Point mutations in an antibody Fv against a rhodanese-related sulfurtransferase

The target is a rhodanese-related sulfurtransferase from Bacillales (the sequence may be one domain of it).

Target sequence: MDILNWLEHWFHNNCNGDWEHCHGIRIGTLDNPGWCVEISLFETYLEDSPFRNVKIERSNDDWIHCTAEDNVFKGYGGVKNLEEILNIFRKWASG

Starting antibody Fv, heavy then light chain: VH: EVQLVESGGGLVQPGRSLRLSCTTSGFKFNYRQLSWFRQAPGKGLEWVGFIEPEVVGATAEYAAFVKGRFTISRDDSRSIAYLQMTSLKPEDTAVYYCSRFNYGEEPKSYWGQGTLVTVSS VL: DILMTQTPLSLSVTPGQPASISCKSSQSLVTIDAIIDLYWYLQKPGQSPQLLIYEVSNRASGVPERFSGSGSGTDFTLKIRRVEAEDVGVYYCMQDTLLPKTFGQGTKVEIK

A model of the two together, with the target as the first chain:
């Protein structure tokens, strides 16, 4: 299953008429430039689940920083790192 | 305590079918991937496939050498994964393992003890 | 498929001496994924595989400090600083960067 299909299923499974209005998923851009991914874990099976922080810096344009603090998965990365951020979330969420 | 227990192995003739079970406990199986591996006697490890959790559609992926012959499924209400094997060949003779890799704060792999499948006339 | 090649395939070691196992991938593992999904497993005689090293160089919980992993690109190494009798078994590298997941052929470590 490709990563976007996987994310759509994960999102849909958490939709209950309320979660998607109060929490949900945000994907945006950074000034550096780069990507920001924020996924609320509140009221999901991932709430309070341990996450091993990821910090990878390969170059100015190729870097990843992921945490899951305060029940929000936060993934940041360079311009080409969006799919990699989402795959880090998938491995943790399904693994 | 996480436990994985394979069962259903045995002696079968080529061309026949066999279903293996992986009984799990000690984790929320319905949210987690489950993998199958195998090891032919005296040989190395091979990945057979995995199944995604039901919360993302329970889709499965397979190694090329088993695609079309093996099917991985799950029964989340019973916390069991299955490996349905059909059109068995002597080359499928192996110890079959189910396994989980936990990507949490302290990554760890969990393996069952394995179940032997022998495909022979 | 990414082919994983281990050398040597067999190794006899005097207790207390170092051991080194090489694992080479048929294509770079660095540029495919954010994390290098290169793992080392030990299968002791009569047992299921157990994780030693995850993501190239991180020791799994409970793994002694004498084990270390290193490498990048296509070349990866497992080192045992001082081999002990309990280290006997078959060592496998495995990549999980691209499906199918693939293992090296294994390196059998024995005590002289």
């Amino acid at each position: 299953m490709d990563i976007l299909n996987w994310l759509e299923h994960w999102f849909h499974n958490n939709c209950n008429g309320d979660w998607e209005h109060c929490h949900g998923i945000r994907i945006g851009t950074l000034d550096n430039p780069g990507w920001c991914v924020e996924i609320s874990l509140f009221e999901t099976y991932l709430e309070d689940s341990p996450f091993r922080n990821v910090k990878i810096e390969r170059s100015n344009d190729d870097w990843i920083h992921c945490t899951a603090e305060d029940n929000v998965f936060k993934g940041y990365g360079g311009v080409k790192n969006l799919e990699e951020i989402l795959n880090i979330f998938r491995k943790w969420a399904s693994g | 305590e996480v436990q994985l227990v394979e069962s259903g192995g045995g002696l079968v003739q080529p061309g026949r079918s066999l279903r293996l079970s992986c009984t799990t406990s000690g984790f929320k199986f319905n949210y987690r991937q489950l993998s199958w591996f195998r090891q032919a006697p005296g040989k190395g490890l091979e990945w057979v496939g995995f199944i995604e959790p039901e919360v993302v559609g329970a889709t499965a992926e397979y190694a090329a050498f088993v695609k079309g012959r093996f099917t991985i499924s799950r029964d989340d209400s019973r916390s069991i994964a299955y490996l349905q094997m059909t059109s068995l060949k002597p080359e499928d003779t192996a110890v079959y393992y189910c396994s989980r890799f936990n990507y949490g704060e302290e990554p760890k792999s969990y393996w069952g003890q394995g179940t032997l499948v022998t495909v022979s006339s | 498929d990414i082919l994983m090649t281990q050398t040597p395939l067999s190794l006899s070691v005097t207790p207390g001496q170092p051991a080194s196992i090489s694992c080479k991938s048929s294509q770079s593992l660095v540029t495919i994924d954010a994390i290098i999904d290169l793992y080392w497993y030990l299968q002791k005689p009569g047992q299921s595989p157990q994780l030693l090293i995850y993501e190239v160089s991180n020791r799994a919980s409970g793994v002694p400090e004498r084990f270390s992993g290193s490498g990048s690109g296509t070349d990866f190494t497992l080192k045992i600083r001082r081999v002990e009798a309990e280290d006997v078994g078959v060592y496998y590298c495995m990549q999980d960067t691209l499906l199918p997941k693939t293992f090296g052929q294994g390196t059998k470590v024995e005590i002289k």

Nobody has measured binding for any of these antibodies: the structures and the verdicts on stability are all computed predictions.

The first candidate carried the heavy-chain mutation H:R32H, with residues numbered sequentially along each chain. H:Arg32 sits in CDR-H1, and in the starting design its side chain hydrogen-bonded to the backbone of target residues Trp92, Ala93 and Gly95, at the very end of the target chain. Replacing it with histidine was predicted to destabilize the complex, so the starting design remained the running best. The model could not place the new histidine with any certainty. A likely reason is that histidine is shorter than arginine and usually uncharged, so it is less able to replace that set of hydrogen bonds.

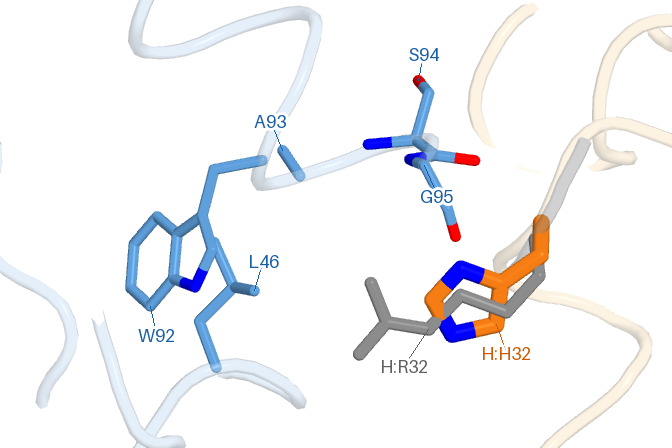
Close-up of H:R32H, with the old side chain in gray, the new one in orange and target residues Leu46, Trp92, Ala93, Ser94 and Gly95 in blue. In every panel, a dashed line is a polar contact in that particular model; the description keeps to bonds found in a majority of the models.

Next came H:Y31L, one position earlier in CDR-H1. In the running best, H:Tyr31 lay against the target's Tyr45, one aromatic side chain against another. The leucine version was predicted to destabilize the complex and was not carried forward. The leucine had no reliable position in the model, so its contacts can't be read in detail. Leucine is greasy enough for such a spot, but it is smaller than tyrosine and has no aromatic ring, which probably leaves Tyr45 with a poorer partner.

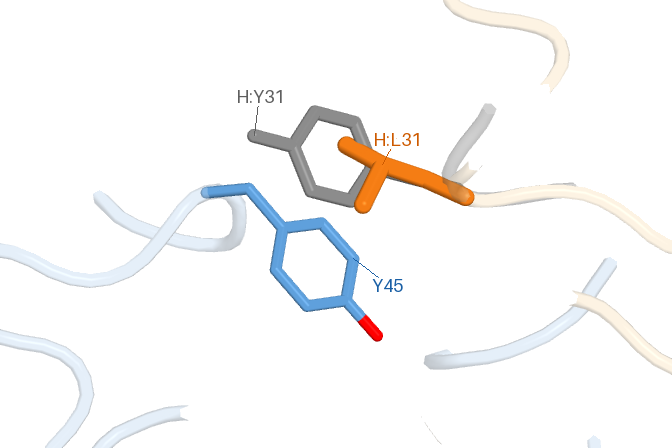
Close-up of H:Y31L beside the target's Tyr45.

The third candidate moved to the light chain with L:D37E. L:Asp37, in CDR-L1, formed a salt bridge with the target's Lys91. This mutation keeps the negative charge and lengthens the side chain by one carbon. It was predicted to leave the stability of the complex about where it was, and the running best kept its aspartate. The glutamate made the same salt bridge to Lys91. The simplest reading is that the charge matters here more than the exact length of the side chain carrying it.

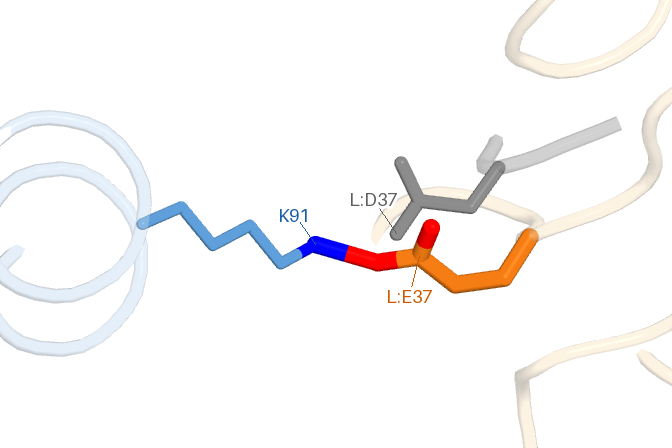
Close-up of L:D37E and the target's Lys91.

H:Y103A followed, in CDR-H3. H:Tyr103 rested against the target's Lys91 and Gly95, and alanine removes nearly all of its side chain. This candidate was predicted to destabilize the complex, so the tyrosine stayed. The model gave no dependable placement for the alanine. With only a methyl group left, there is probably too little side chain to cover Lys91 and Gly95.

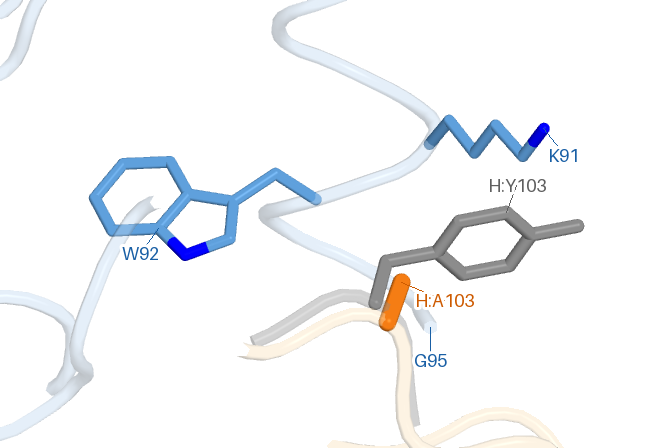
Close-up of H:Y103A, with target residues Lys91, Trp92 and Gly95.

The fifth candidate was H:V55L, in CDR-H2. H:Val55 touched the target's Asn13, and leucine offers a slightly larger hydrophobic side chain at the same place. The mutation was predicted to be neutral for the complex, and the running best did not change. H:Leu55 still touched Asn13 and added a hydrogen bond to it from its own backbone. Elsewhere, though, the model lost the contact of H:Pro53 with Ser94, the hydrogen bond of H:Glu61 to the backbone of Met1, and a backbone hydrogen bond from L:Ala34 to Arg58. Those losses may have offset whatever the leucine gained.

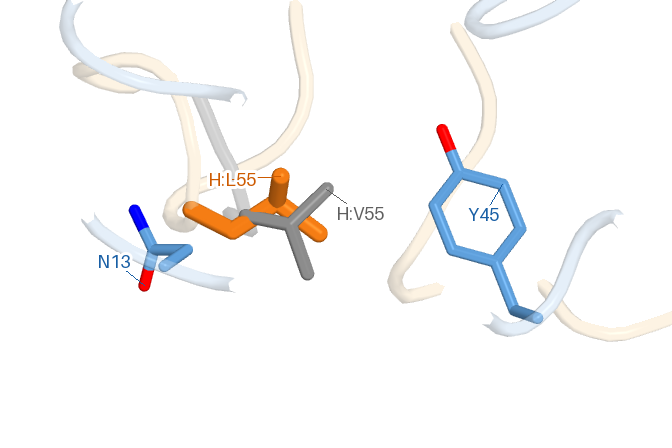
Close-up of H:V55L, with target residues Asn13 and Tyr45.

The same position was then tried with a longer side chain, H:V55M, again starting from valine and its single contact with Asn13. This one was predicted to stabilize the complex and became the new running best. H:Met55 reached Trp10 and Tyr45 as well as Asn13. Methionine is long, flexible and hydrophobic, which plausibly suits a spot flanked by two aromatic residues. Contacts also shifted elsewhere: L:Glu55 now formed a salt bridge with Lys91, while H:Thr59 and H:Glu61 lost their contacts with Met1. The methionine's own contacts are therefore only part of the picture.

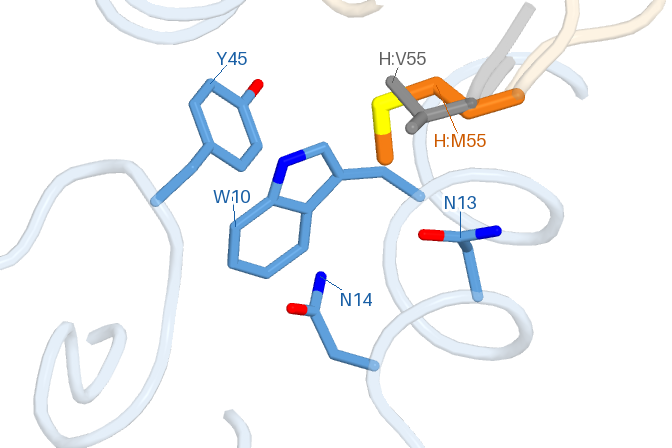
Close-up of H:V55M, with target residues Trp10, Asn13, Asn14 and Tyr45.

The next candidate added L:V30S to the methionine design. L:Val30 is in CDR-L1 but had no steady contact with the target. Swapping it for serine exchanges a hydrophobic side chain for a small polar one. The mutation was predicted to stabilize the complex, and it was carried forward. Even so, the serine had no steady contact with the target either. Some neighboring contacts changed, with H:Gln33 now touching Ser94 and a few light-chain contacts lost, including the hydrogen bond from L:Tyr54 to Arg52. None of this clearly explains the gain. A polar residue may simply be more comfortable in a loop position that the target does not cover, but that is a guess.

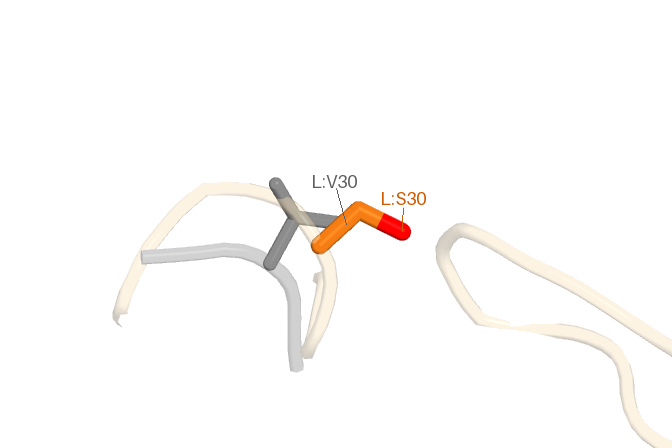
Close-up of L:V30S, with the old binder laid onto the new pose and no target residue close enough to be drawn.

H:Tyr103 came up again, this time as H:Y103L. In the running best the tyrosine was in contact with Lys91. Leucine keeps a fair amount of hydrophobic bulk but loses the ring and the hydroxyl. It was predicted to destabilize the complex, and the tyrosine was kept. The leucine still touched Lys91, so the list of contacts alone does not account for the drop. Since alanine was also unfavorable here, the missing aromatic ring is a reasonable suspect: a flat ring can lie well against a lysine side chain.

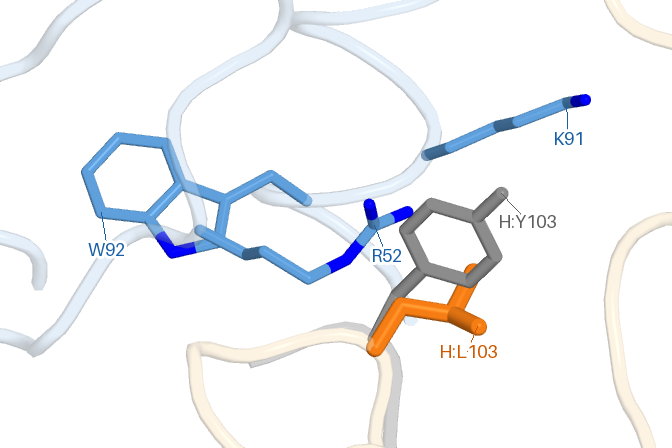
Close-up of H:Y103L, with target residues Arg52, Lys91 and Trp92.

L:D33S looked at a different kind of problem. L:Asp33, in CDR-L1, sat close to the target's Glu84, placing two negative charges near each other. Serine takes one of those charges away. On paper that should help, yet the candidate was predicted to make little difference to the complex, and the aspartate stayed in the running best. The serine formed a hydrogen bond with Glu84. Perhaps the original repulsion was weak, as it can be when charged groups are exposed to water, but the contacts do not settle the question.

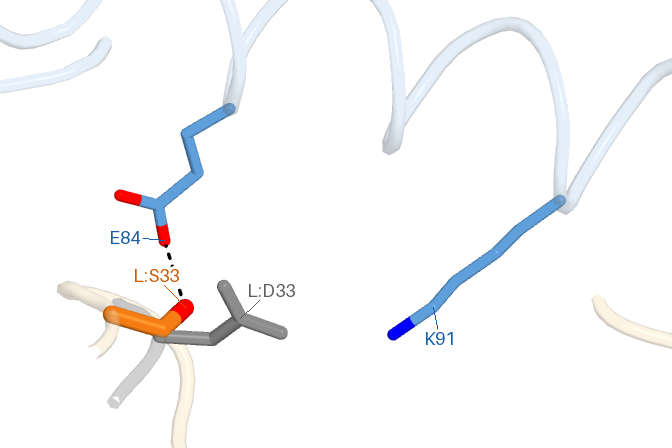
Close-up of L:D33S, with target residues Glu84 and Lys91.

H:V56D put a charge into CDR-H2. H:Val56 was nestled among the target's Trp6, His9 and Trp10, a largely aromatic surface. The aspartate was predicted to destabilize the complex, and the valine remained. The new residue did find hydrogen bonds, to Trp6 and Ser94, and it kept some contact with Trp6, but it lost its contacts with His9 and Trp10. The likely reason is that a charged side chain pays a price for leaving water to sit against aromatic rings, and two hydrogen bonds did not cover it in the prediction.

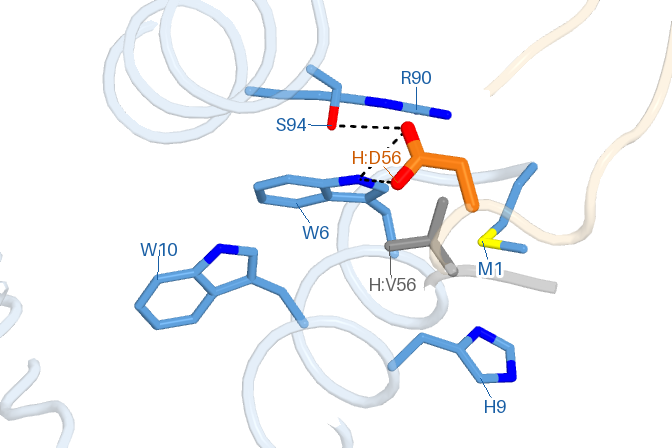
Close-up of H:V56D, with target residues Met1, Trp6, His9, Trp10, Arg90 and Ser94.

The next mutation was H:N102Q, in CDR-H3. H:Asn102 only grazed the target's Gly95, and glutamine has the same amide group on a chain one carbon longer. The change was predicted to be neutral for the complex, so the asparagine was kept. The glutamine had the same marginal contact with Gly95. A similar side chain at the edge of the interface has little opportunity to change anything.

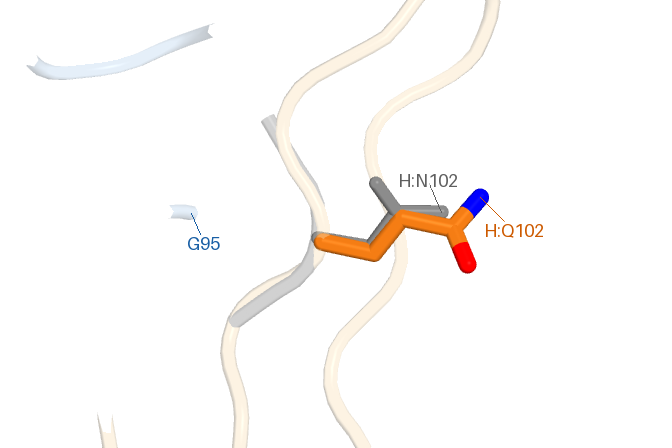
Close-up of H:N102Q and the target's Gly95.

H:Y103Q was a third substitution at H:Tyr103, which was still resting on Lys91 in the running best. Glutamine is polar and reasonably long but not aromatic. It too was predicted to destabilize the complex, and the tyrosine stayed. Like the leucine, the glutamine kept contact with Lys91. Alanine, leucine and glutamine differ widely in size and polarity, but all three lack a ring, which fits the idea that aromaticity is what this position needs.

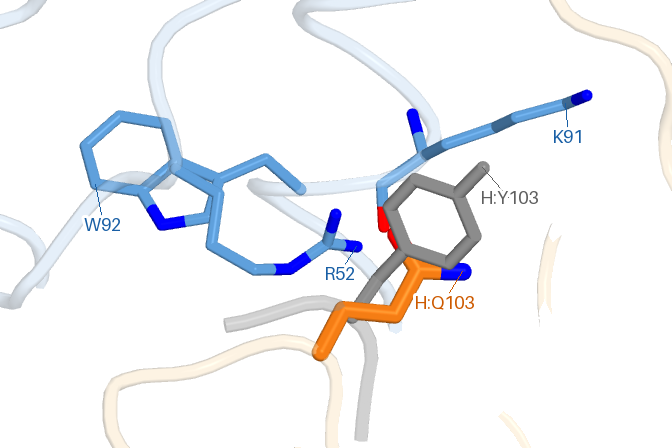
Close-up of H:Y103Q, with target residues Arg52, Lys91 and Trp92.

H:M55V then returned position 55 to its original valine, now with L:Ser30 in place. The methionine had been touching Trp10, Asn13 and Tyr45. Going back was predicted to destabilize the complex, so the methionine stayed. Valine touched only Asn13 of those three. This is a helpful cross-check, because the preference for methionine over valine appeared in two backgrounds, and in both the longer side chain reached the two aromatic residues.

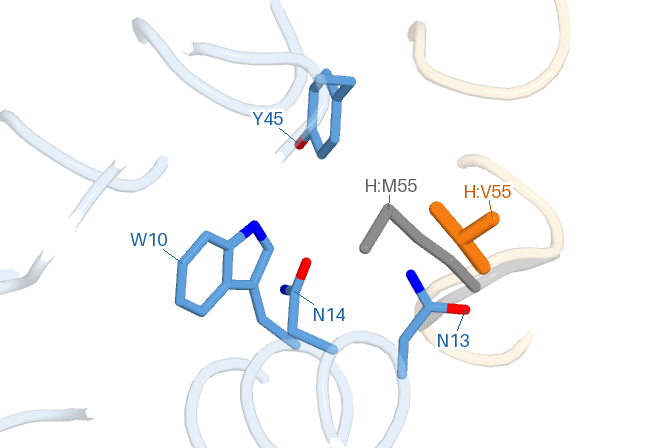
Close-up of H:M55V, with target residues Trp10, Asn13, Asn14 and Tyr45.

H:F101L tested another aromatic residue in CDR-H3. Unlike H:Tyr103, H:Phe101 had only a slight contact with the target, at Gly95. Its replacement by leucine was predicted to leave the complex about as stable as before, and the phenylalanine was retained. Leucine had the same slight contact with Gly95. A few light-chain contacts rearranged, with L:Glu55 trading its salt bridge to Arg52 for one to Lys91. With so little contact to begin with, losing this ring probably costs little.

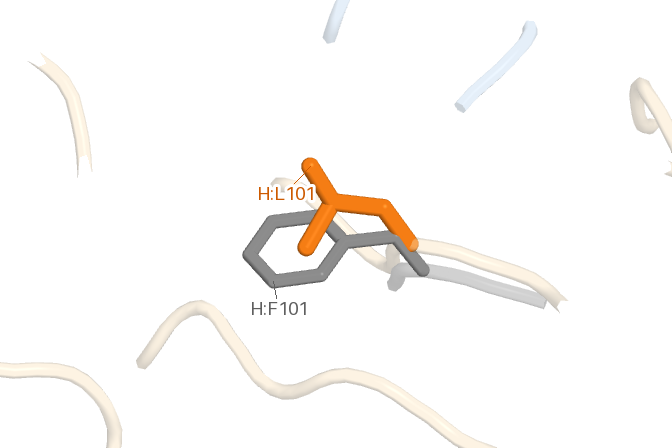
Close-up of H:F101L, with no target residue close enough to be drawn.

L:A34L enlarged a small residue in CDR-L1. L:Ala34 touched the target's Ile56 and made a hydrogen bond to Glu84 through its backbone. Leucine was predicted to stabilize the complex and became the new running best. The backbone hydrogen bond survived, while the larger side chain now touched Ile56, Arg58, Asp62, Trp63 and Ile64. Next door, L:Ile35 gained contact with Ile64 and a backbone hydrogen bond to Glu84. The probable reason is that leucine covers more of the hydrophobic surface around Ile56, Trp63 and Ile64 than a methyl group can.

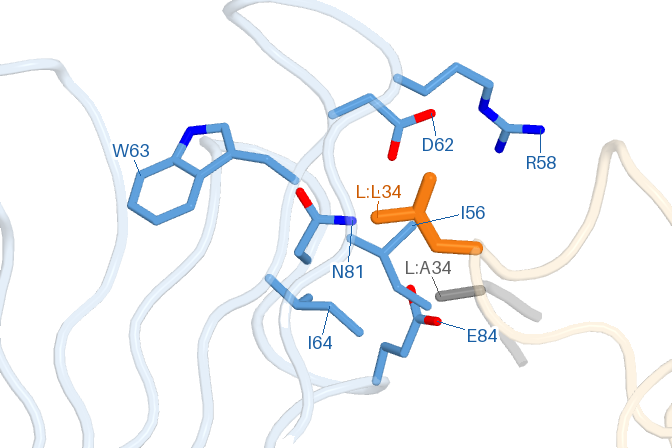
Close-up of L:A34L, with target residues Ile56, Arg58, Asp62, Trp63, Ile64, Asn81 and Glu84.

L:D37E was then repeated on this improved background, where L:Asp37 still held its salt bridge with Lys91. Once more the mutation was predicted to be neutral, and the aspartate stayed. The glutamate formed the same salt bridge, so either acid appears to serve at this position.

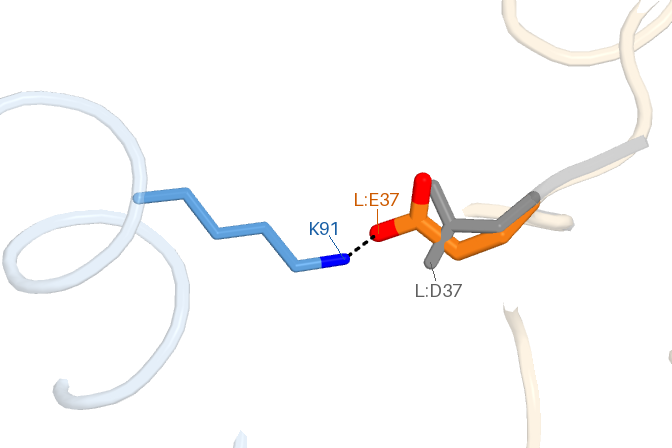
Close-up of L:D37E and the target's Lys91, in the background containing L:Leu34.

The overall best design is therefore the starting antibody with H:V55M, L:V30S and L:A34L. It was predicted to be far more stable in complex than the starting design, though the model is only moderately confident in the interface.

Final design, heavy then light chain: VH: EVQLVESGGGLVQPGRSLRLSCTTSGFKFNYRQLSWFRQAPGKGLEWVGFIEPEMVGATAEYAAFVKGRFTISRDDSRSIAYLQMTSLKPEDTAVYYCSRFNYGEEPKSYWGQGTLVTVSS VL: DILMTQTPLSLSVTPGQPASISCKSSQSLSTIDLIIDLYWYLQKPGQSPQLLIYEVSNRASGVPERFSGSGSGTDFTLKIRRVEAEDVGVYYCMQDTLLPKTFGQGTKVEIK

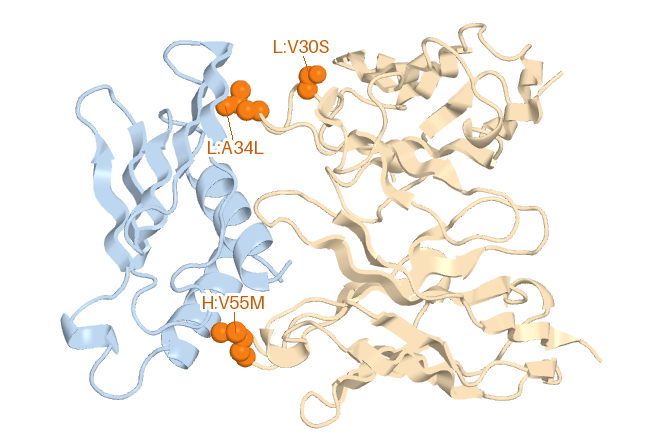
The whole final complex, with the target in pale blue, the binder in pale orange and the side chains that differ from the start shown as orange spheres.

As for what this target wants from a binder, the predictions favor hydrophobic and aromatic side chains over its greasy patches, plus a few well-placed polar ones. On the heavy chain, position 55 favors a long, flexible hydrophobic residue that can reach Trp10 and Tyr45; methionine did better than valine twice, while leucine was no improvement on valine. Position 56 faces Trp6, His9 and Trp10 and should stay hydrophobic, since aspartate was unfavorable there even with new hydrogen bonds. Position 31 favors tyrosine over leucine against Tyr45. Position 103 favors tyrosine over alanine, leucine and glutamine, so an aromatic looks like the safe choice beside Lys91. Position 32 favors arginine over histidine for hydrogen bonding to the backbone at the end of the target chain.

On the light chain, position 34 favors leucine over alanine, filling the area around Ile56, Trp63 and Ile64. Position 37 wants a negative charge opposite Lys91, and aspartate and glutamate look interchangeable. Serine is preferred over valine at position 30, but the reason is unclear, so I wouldn't turn it into a general rule.

The things to avoid are a charge buried against the Trp6 and Trp10 surface, trimming H:Tyr103, and giving up H:Arg32. Expect little from H:Phe101 and H:Asn102, where the one conservative swap tried at each was neutral, or from removing the negative charge at L:Asp33. The wider lesson is that a new contact, or one less repulsion, does not guarantee a better prediction. Here, two of the three helpful mutations gave a hydrophobic side chain more of the target to touch.